# Side-chain replacements in a minibinder against a response regulatory domain

The starting design was a 90-residue minibinder that laid its third and fourth helices against a response regulatory domain-containing protein from Pseudomonadaceae. All structures and changes in binding described here were computed, and none was measured in the laboratory.

Target sequence: MKPLLRILHVEDVPSIQVVTRIALEKLGGFEVLSCASAQEALQQAPVFKPDMILLDVMLPQISGIELLRQLASLIDLQQTPVVLLTGQPDDPADPEELQRLGVRKLLHKPFDPLQLATKLNEIWNAEHE

Starting binder sequence: MSEEDRRRFKELLRRIFERYPELEERYGEFLGLVPPARDPEGRPVLLVEEEDGTVVAKPLEEIMEFFAEIQRMPDREAHEILYELGELLA

Predicted structure:
Amino acid sequence: MKPLLRILHVEDVPSIQVVTRIALEKLGGFEVLSCASAQEALQQAPVFKPDMILLDVMLPQISGIELLRQLASLIDLQQTPVVLLTGQPDDPADPEELQRLGVRKLLHKPFDPLQLATKLNEIWNAEHE
Amino acid sequence: MSEEDRRRFKELLRRIFERYPELEERYGEFLGLVPPARDPEGRPVLLVEEEDGTVVAKPLEEIMEFFAEIQRMPDREAHEILYELGELLA
């Protein structure tokens, strides 16, 4: 079973981005590429070839859902589990579309950075049973 | 982490503690933070210098608990400080 290693993290809030990066890199041992915008994520994802995408639904200019719709033409989202970060209680799109876009889990903000690496590994391991 | 980075880190912590004095009682020890290290098994640890010059190793999780408390605050200035703290530690 391939271990989770490369995580694309899309988050525009600088404090959340840096805390998440420390948690995932130093506590989780992952290789993290952090993008502050959808445009940066679209440019980097095909080159970085992430194992998993950790993605804020609320981004400047376009939503995280719209970013996923555009990423679907660039990388194989069915083979790239997506974890959405949301501050809203309601789903950001209908469940059928979320599944088509590779979304495997919604995590509510604020999240506990101490538990994030463990939770991402759990999601990854469930996908590779 | 340079001596200048340590001075900046301490300055930023004091600004947080001025805004939230209750956090100093729990997290004031990080004013003694020195460059991080790894334990014999390669895991990252924080090194904290106490007033008597003794250096104590602490799990990285302890400062992440502090960061998580600040992250949950609806305080823009606290978040700006948190970003700089994280960049100095990264």
């Amino acid at each position: 079973m391939k271990p989770l290693l490369r995580i694309l993290h899309v988050e525009d809030v600088p404090s959340i981005q840096v805390v998440t990066r420390i948690a995932l890199e130093k506590l989780g041992g992952f290789e993290v590429l952090s993008c502050a915008s959808a445009q940066e994520a679209l440019q980097q994802a095909p080159v970085f070839k992430p194992d998993m995408i950790l993605l804020d639904v609320m981004l400047p200019q376009i939503s995280g859902i719209e970013l996923l719709r555009q990423l679907a033409s660039l990388i194989d989202l069915q083979q790239t589990p997506v974890v959405l970060l949301t501050g809203q209680p309601d789903d950001p799109a209908d469940p059928e579309e979320l599944q088509r876009l590779g979304v495997r889990k919604l995590l509510h903000k604020p999240f506990d950075p101490l538990q994030l690496a463990t939770k991402l590994n759990e999601i990854w391991n469930a996908e590779h049973e | 982490m340079s001596e200048e980075d340590r001075r900046r880190f301490k300055e930023l912590l004091r600004r947080i503690f001025e805004r939230y004095p209750e956090l100093e009682e729990r997290y004031g020890e990080f004013l003694g933070l020195v460059p991080p290290a790894r334990d014999p098994e390669g895991r990252p640890v924080l090194l904290v210098e106490e007033e008597d010059g003794t250096v104590v190793a602490k799990p990285l999780e302890e400062i992440m608990e502090f960061f998580a408390e600040i992250q949950r605050m609806p305080d823009r200035e606290a978040h700006e400080i948190l970003y700089e703290l994280g960049e100095l530690l990264a």

Binder helix 3 covered a largely hydrophobic surface. At its centre, M64 lay among target V19, I22, A23 and L114, while L60 met target K26 and L27. Binder E61 and E65 leaned on target L114, and F67 on target V19. From helix 4, H79 formed a hydrogen bond with target S15, Y83 rested on target P14, S15 and V18, and E87 made a salt bridge with target R21.

## F67->W + H79->L + G86->F + L89->D

The first candidate, F67->W + H79->L + G86->F + L89->D, ranked far worse than the starting design and could not be placed reliably on the target. Leucine could not reproduce the hydrogen bond from H79 to target S15, and larger side chains at 67 and 86 may have crowded the target helix. No single replacement could be blamed.

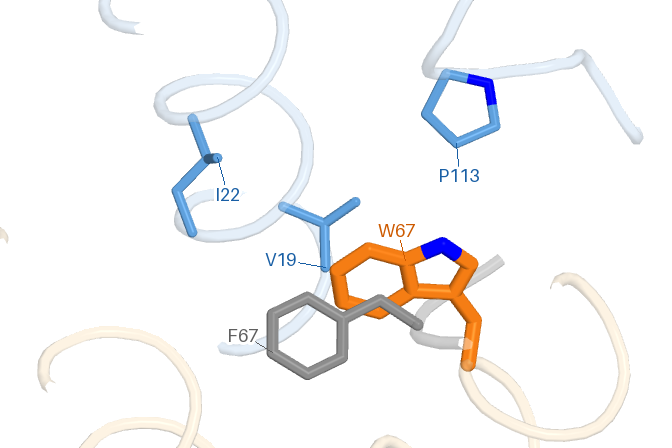
F67->W, with the old side chain in gray, the new one in orange, and target V19, I22 and P113 in blue. Only one of the repeated predictions is pictured each time, with dashes for its possible hydrogen bonds; the text counts only contacts that most of the models share.

## G86->S

With G86->S alone, computed binding went down sharply. The glycine in helix 4 had only grazed target V18 and I22, yet serine left no dependable bound arrangement. One plausible reason was that its hydroxyl faced aliphatic side chains offering no hydrogen-bond partner.

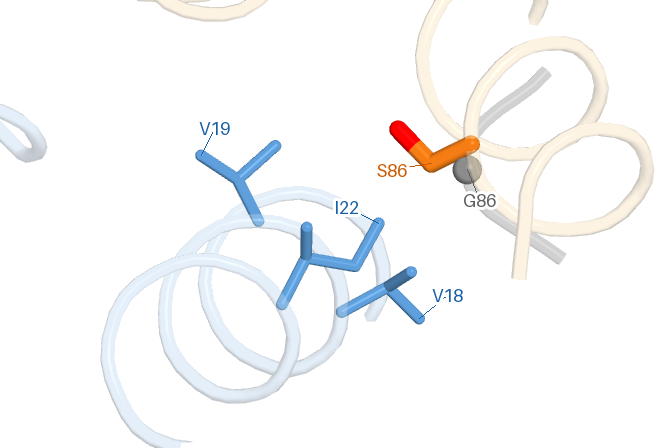
G86->S beside target V18, V19 and I22.

## E61->Q

E61->Q was predicted to be neutral and was not kept. Glutamate in helix 3 had touched target L27 and L114, whereas glutamine retained only L114. The negative charge appeared dispensable, as might be expected beside leucines.

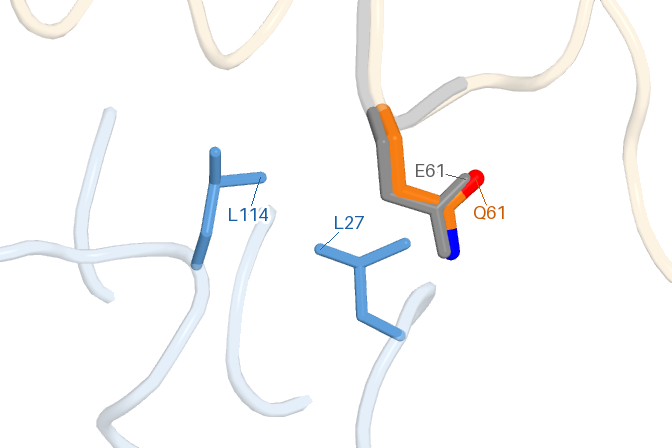
E61->Q with target L27 and L114.

## Y83->R + A90->Q

The modelled interface deteriorated with Y83->R + A90->Q. Arginine in helix 4 still reached target P14 and S15 but lacked the tyrosine's contact with V18, and the salt bridge from binder E87 to target R21 disappeared. The terminal glutamine settled against target I22. An aromatic ring may have covered the nonpolar patch better than arginine, although the pair left that unproven.

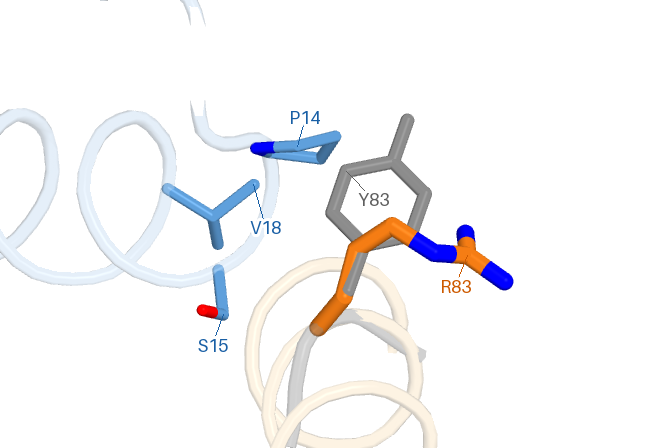
Y83->R near target P14, S15 and V18.

## L89->F

L89->F left computed binding about where it was, so the starting design remained the running best. Near the end of helix 4, leucine had brushed target K26, while phenylalanine lay against target I22. This added hydrophobic contact brought no evident advantage.

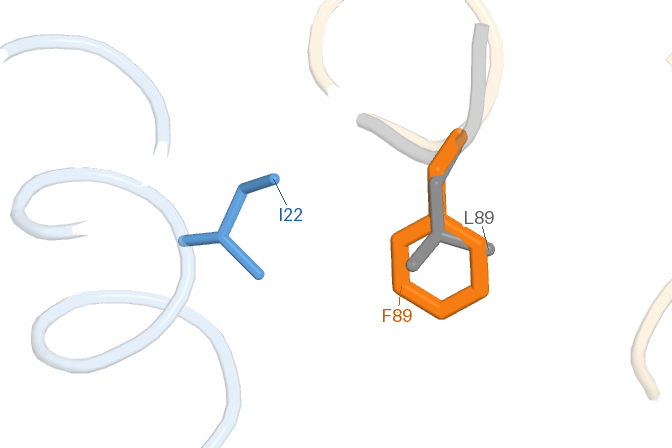
L89->F next to target I22.

## L60->V

Predicted affinity was lower with L60->V. The shorter side chain in helix 3 kept target L27 but no longer reached K26. Farther away, binder F67 moved from target V19 to I22, Y83 left target S15, and the hydrogen bond to that serine passed from binder H79 to Q71. Leucine's reach may therefore have helped to seat the whole binder.

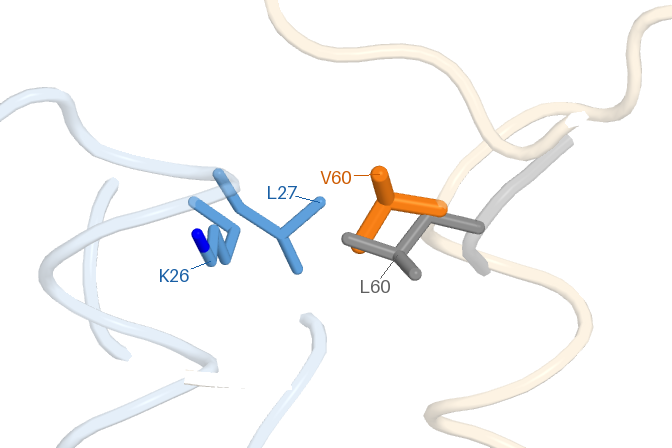
L60->V with target K26 and L27.

## E50->R + E65->R

E50->R + E65->R was predicted to be beneficial, and the candidate became the running best. Position 50, in strand 2, had no persistent target contact before or after, and position 65, in helix 3, lay against target L114 either way. The contacts did not explain the gain. A less negative binder might have suited nearby acidic groups such as target D112, but no new salt bridge appeared.

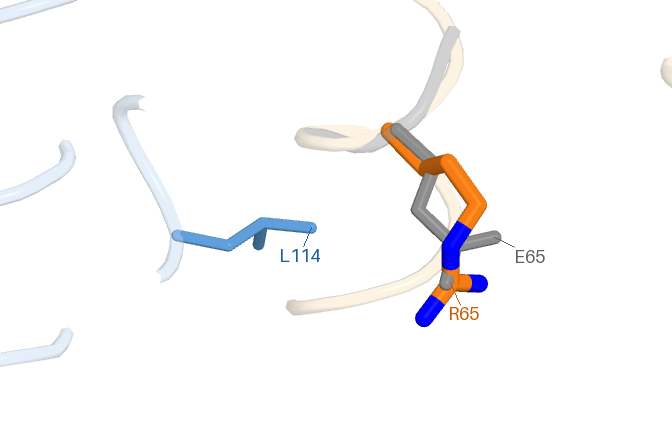
E65->R beside target L114.

## E61->V + A90->F

Added to the new running best, E61->V + A90->F ranked far worse. Valine kept target L114 but lost L27, which binder M64 now touched. The terminal phenylalanine added target K26 to the alanine's contact with I22. In helix 4, however, Y83 parted from target S15 and E87 from target V18. The shortened side chain at 61, the bulky terminus or both could have been responsible.

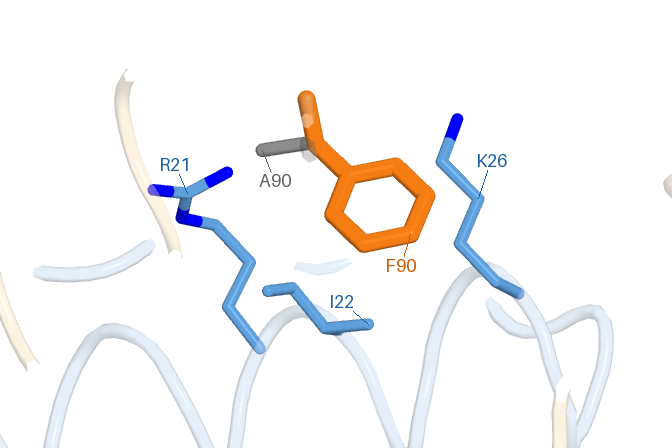
A90->F near target R21, I22 and K26.

## M64->Y

M64->Y was predicted to be strongly deleterious. Methionine had fitted among target V19, I22, A23 and L114, and with tyrosine no convincing complex emerged. This central hydrophobic hollow probably could not accommodate a rigid ring tipped with a hydroxyl.

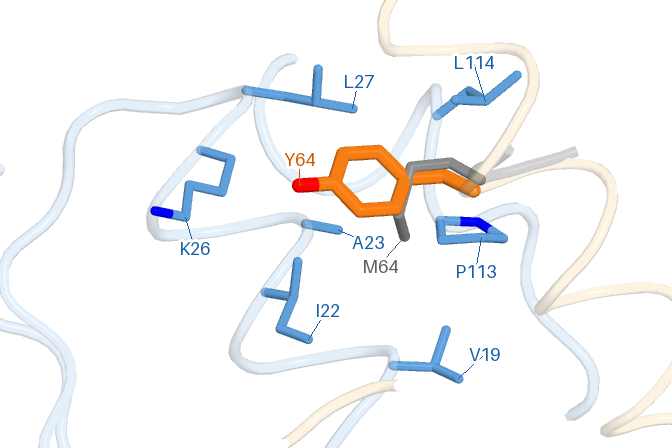
M64->Y among target V19, I22, A23, L27 and L114.

## L23->Y

Computed binding went up with the binder replacement L23->Y, which was carried forward. Neither side chain at this helix 2 position made lasting contact with the target, although binder R72 regained a contact with target P110 seen in the starting design. The effect was presumably indirect, perhaps arising from how the binder's own helices fitted together.

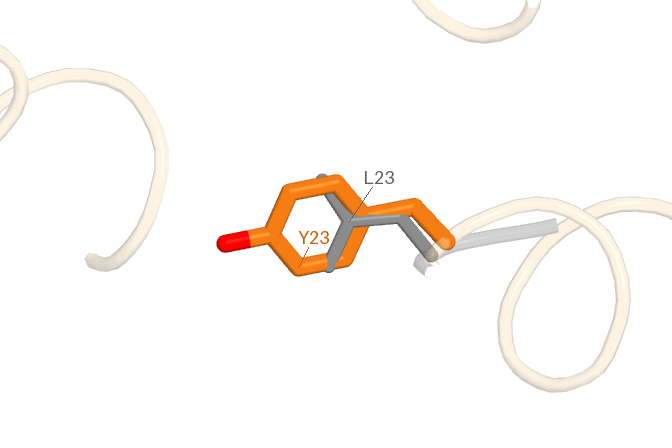
Binder L23->Y, with no target residue close enough to be drawn.

## F67->L + Q71->F + H79->S + L89->E

The combination F67->L + Q71->F + H79->S + L89->E gave a much lower predicted affinity, and its position on the target was uncertain. Previously, F67 had covered target V19 and H79 had hydrogen-bonded to target S15, while Q71 and L89 made only glancing contacts. Serine may have been too short to stand in for histidine, but the four effects could not be separated.

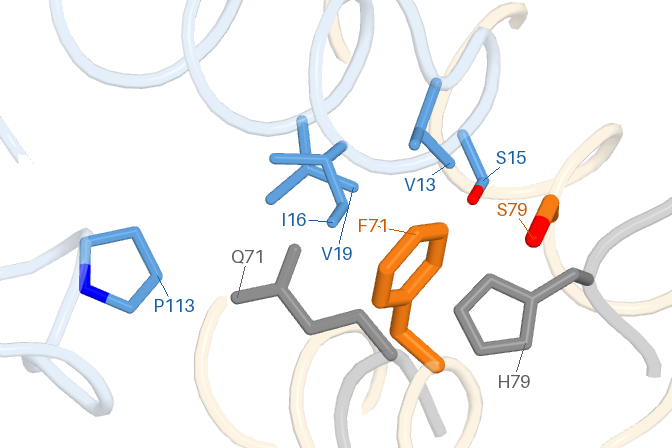
Q71->F + H79->S laid onto the earlier design's pose, with target V13, S15, I16, V19 and P113.

## P35->E + M64->I + F67->M + A90->L

The modelled interface improved with P35->E + M64->I + F67->M + A90->L, and all four entered the running best. Isoleucine at 64 gave up target V19, kept I22, A23 and L114, and added L27 and P113. Methionine at 67 retained target V19 and extended to I22. Where the terminal alanine had only skimmed the surface, leucine lay against target R21 and I22 and made a backbone hydrogen bond to K26. Position 35, in strand 1, still had no steady partner on the target.

Elsewhere, binder R72 exchanged its contact with target P110 for a hydrogen bond to the backbone of target F111. Binder Q71 met target S15, and L89 met target I22. Against this, H79 lost its hydrogen bond to target S15, and L82 left target V19. Aliphatic side chains seemed to fit well around target I22, although no replacement could be credited alone.

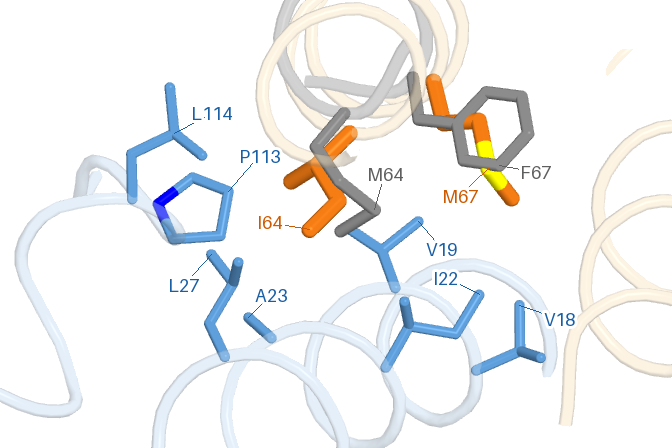
M64->I + F67->M facing target V19, I22, A23, L27, P113 and L114.

## E61->S + G86->M

E61->S + G86->M ranked worse than the running best. Serine scarcely reached target L27 and L114, on which glutamate had rested. Methionine at 86 engaged target V18 and I22, and binder L82 and E87 gained contacts, but M67 lost target V19 and I22. The two methionines may have competed for the same surface, so that helix 4 gained at the expense of helix 3.

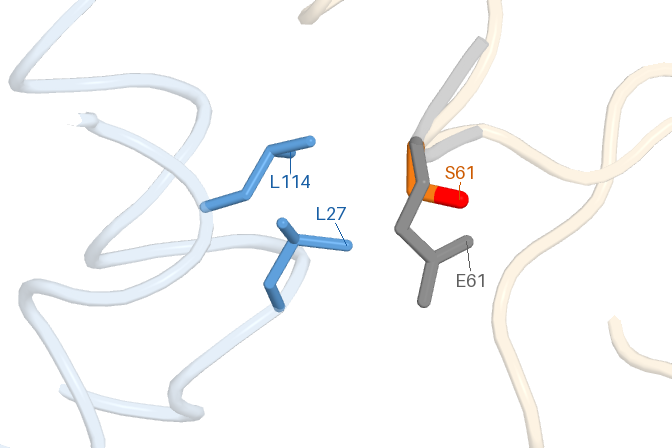
E61->S with target L27 and L114.

## E61->K

The charge reversal E61->K made no appreciable difference to predicted affinity and was not adopted. Lysine touched target L27 and L114 just as glutamate had. Together with the glutamine result, this suggested that the methylene groups of a long side chain mattered more here than its charge.

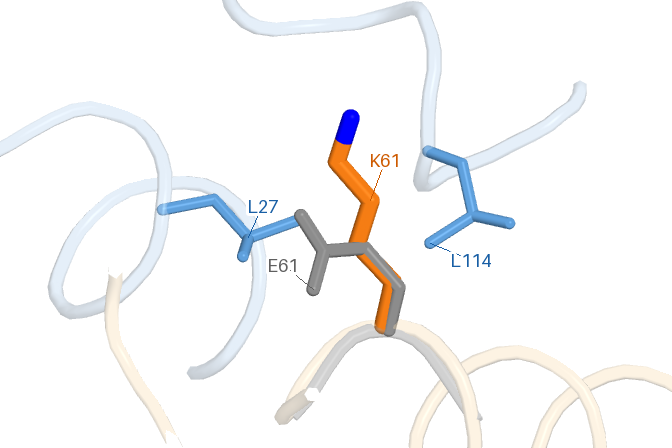
E61->K beside target L27 and L114.

## Q71->M

The candidate carrying Q71->M ranked about level with the running best, which kept glutamine. That helix 3 residue had hydrogen-bonded to target S15 and touched I16, whereas methionine lay against target I16, V19 and P113. Among other shifts, binder H79 recovered its hydrogen bond to target S15, and I64 lost target P113. The gains and losses apparently cancelled.

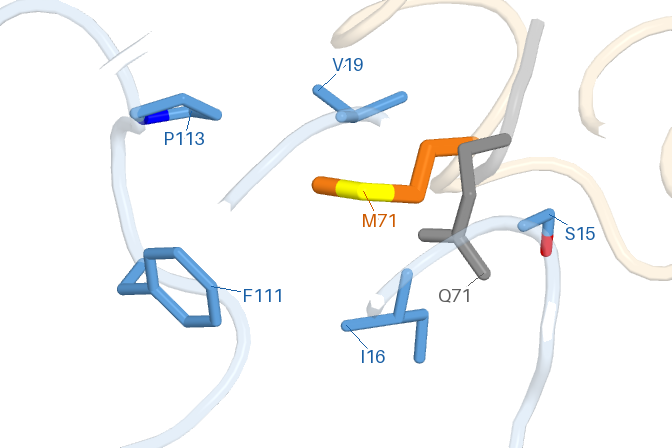
Q71->M among target S15, I16, V19, F111 and P113.

## M67->L

M67->L was predicted to be neutral, and methionine stayed. Leucine made only slight contact with target V19 and I22, both of which methionine had covered. Meanwhile binder L82 reached target V19 and L90 settled on target K26, which may have compensated.

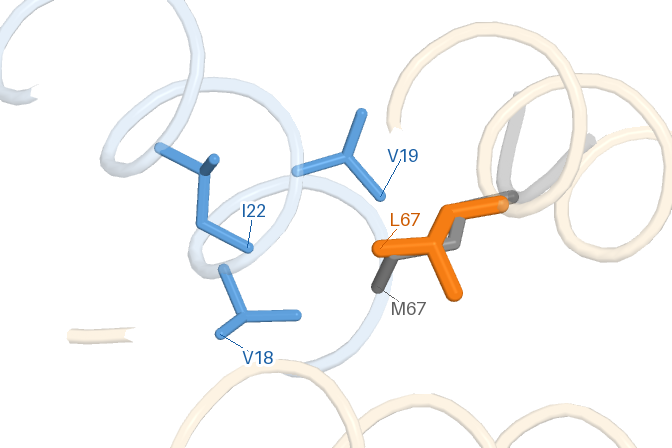
M67->L near target V18, V19 and I22.

## M67->R + R72->F + E87->F + L90->F

Computed binding fell steeply with M67->R + R72->F + E87->F + L90->F, and no trustworthy placement was found. Arginine at 67 would have brought a charge to target V19 and I22. Phenylalanines also took the places of R72 and L90, which had hydrogen-bonded to target F111 and K26 respectively, and of E87, by then only lightly engaged. Any of these could have contributed.

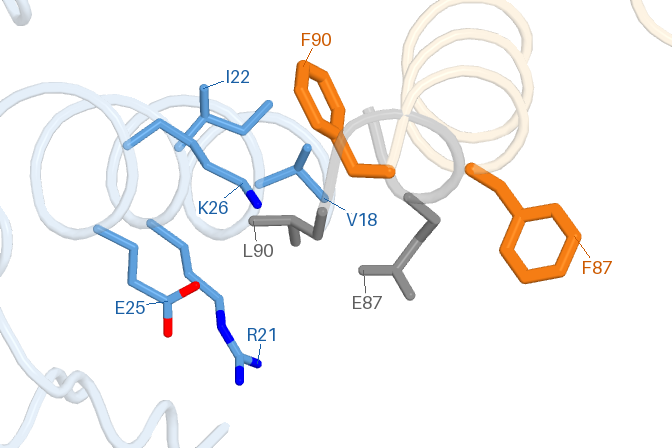
E87->F + L90->F with target V18, R21, I22, E25 and K26.

## E61->K + Q71->M + Y83->V + G86->F

With E61->K + Q71->M + Y83->V + G86->F, the modelled interface deteriorated greatly. Lysine preserved the contacts at 61, and methionine at 71 touched target S15, I16 and V19 without a hydrogen bond. Valine at 83 traded target V18 for S15, while phenylalanine at 86 reached target I22. Binder M67 lost that isoleucine, I64 lost target A23, and R72 lost its bond to target F111. Since the first two replacements had each been predicted to be neutral, suspicion fell on 83 and 86, though a combined effect remained possible.

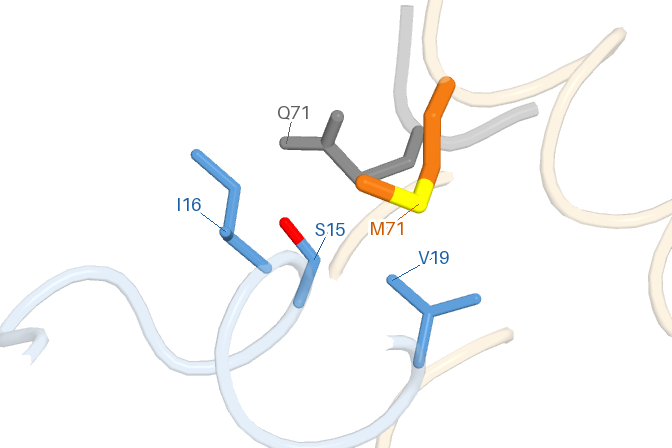
Q71->M beside target S15, I16 and V19.

## The resulting design and the target's preferences

The overall best design carried L23->Y + P35->E + E50->R + M64->I + E65->R + F67->M + A90->L. It ranked far better than the starting design, and its interface was predicted with confidence.

Final binder sequence: MSEEDRRRFKELLRRIFERYPEYEERYGEFLGLVEPARDPEGRPVLLVEREDGTVVAKPLEEIIRFMAEIQRMPDREAHEILYELGELLL

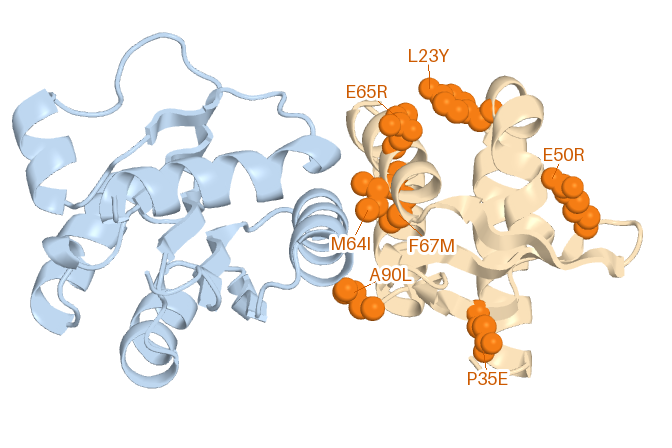
The whole final complex, with the target in pale blue, the binder in pale orange and the side chains that differ from the start as orange spheres.

The predictions favored an aliphatic face on binder helix 3, laid across target V19, I22, A23, L27, P113 and L114. Leucine was preferred to valine at 60, the central position 64 accepted methionine or isoleucine, and 67 accepted methionine or leucine equally well. Position 61 tolerated long side chains of either charge or none. At the rim, binder R72 and Q71 supplied hydrogen bonds to the target F111 backbone and to target S15, although methionine served as well at 71.

Along helix 4 and the terminus, the favored design had histidine at 79 beside target S15, tyrosine at 83 over target P14 and V18, glycine at 86, and leucine at 90 against target R21 and I22. Tyrosine at binder position 23 and the arginine pair at 50 and 65 were also favored, for reasons the contacts left unclear.

The clearest things to avoid were tyrosine at 64 and serine at 86, each predicted to be strongly deleterious alone. Bulky residues at 86, short ones at 61, phenylalanine at 90 and the loss of H79 or Y83 were also disfavored, but only in combinations, so those warnings were less certain.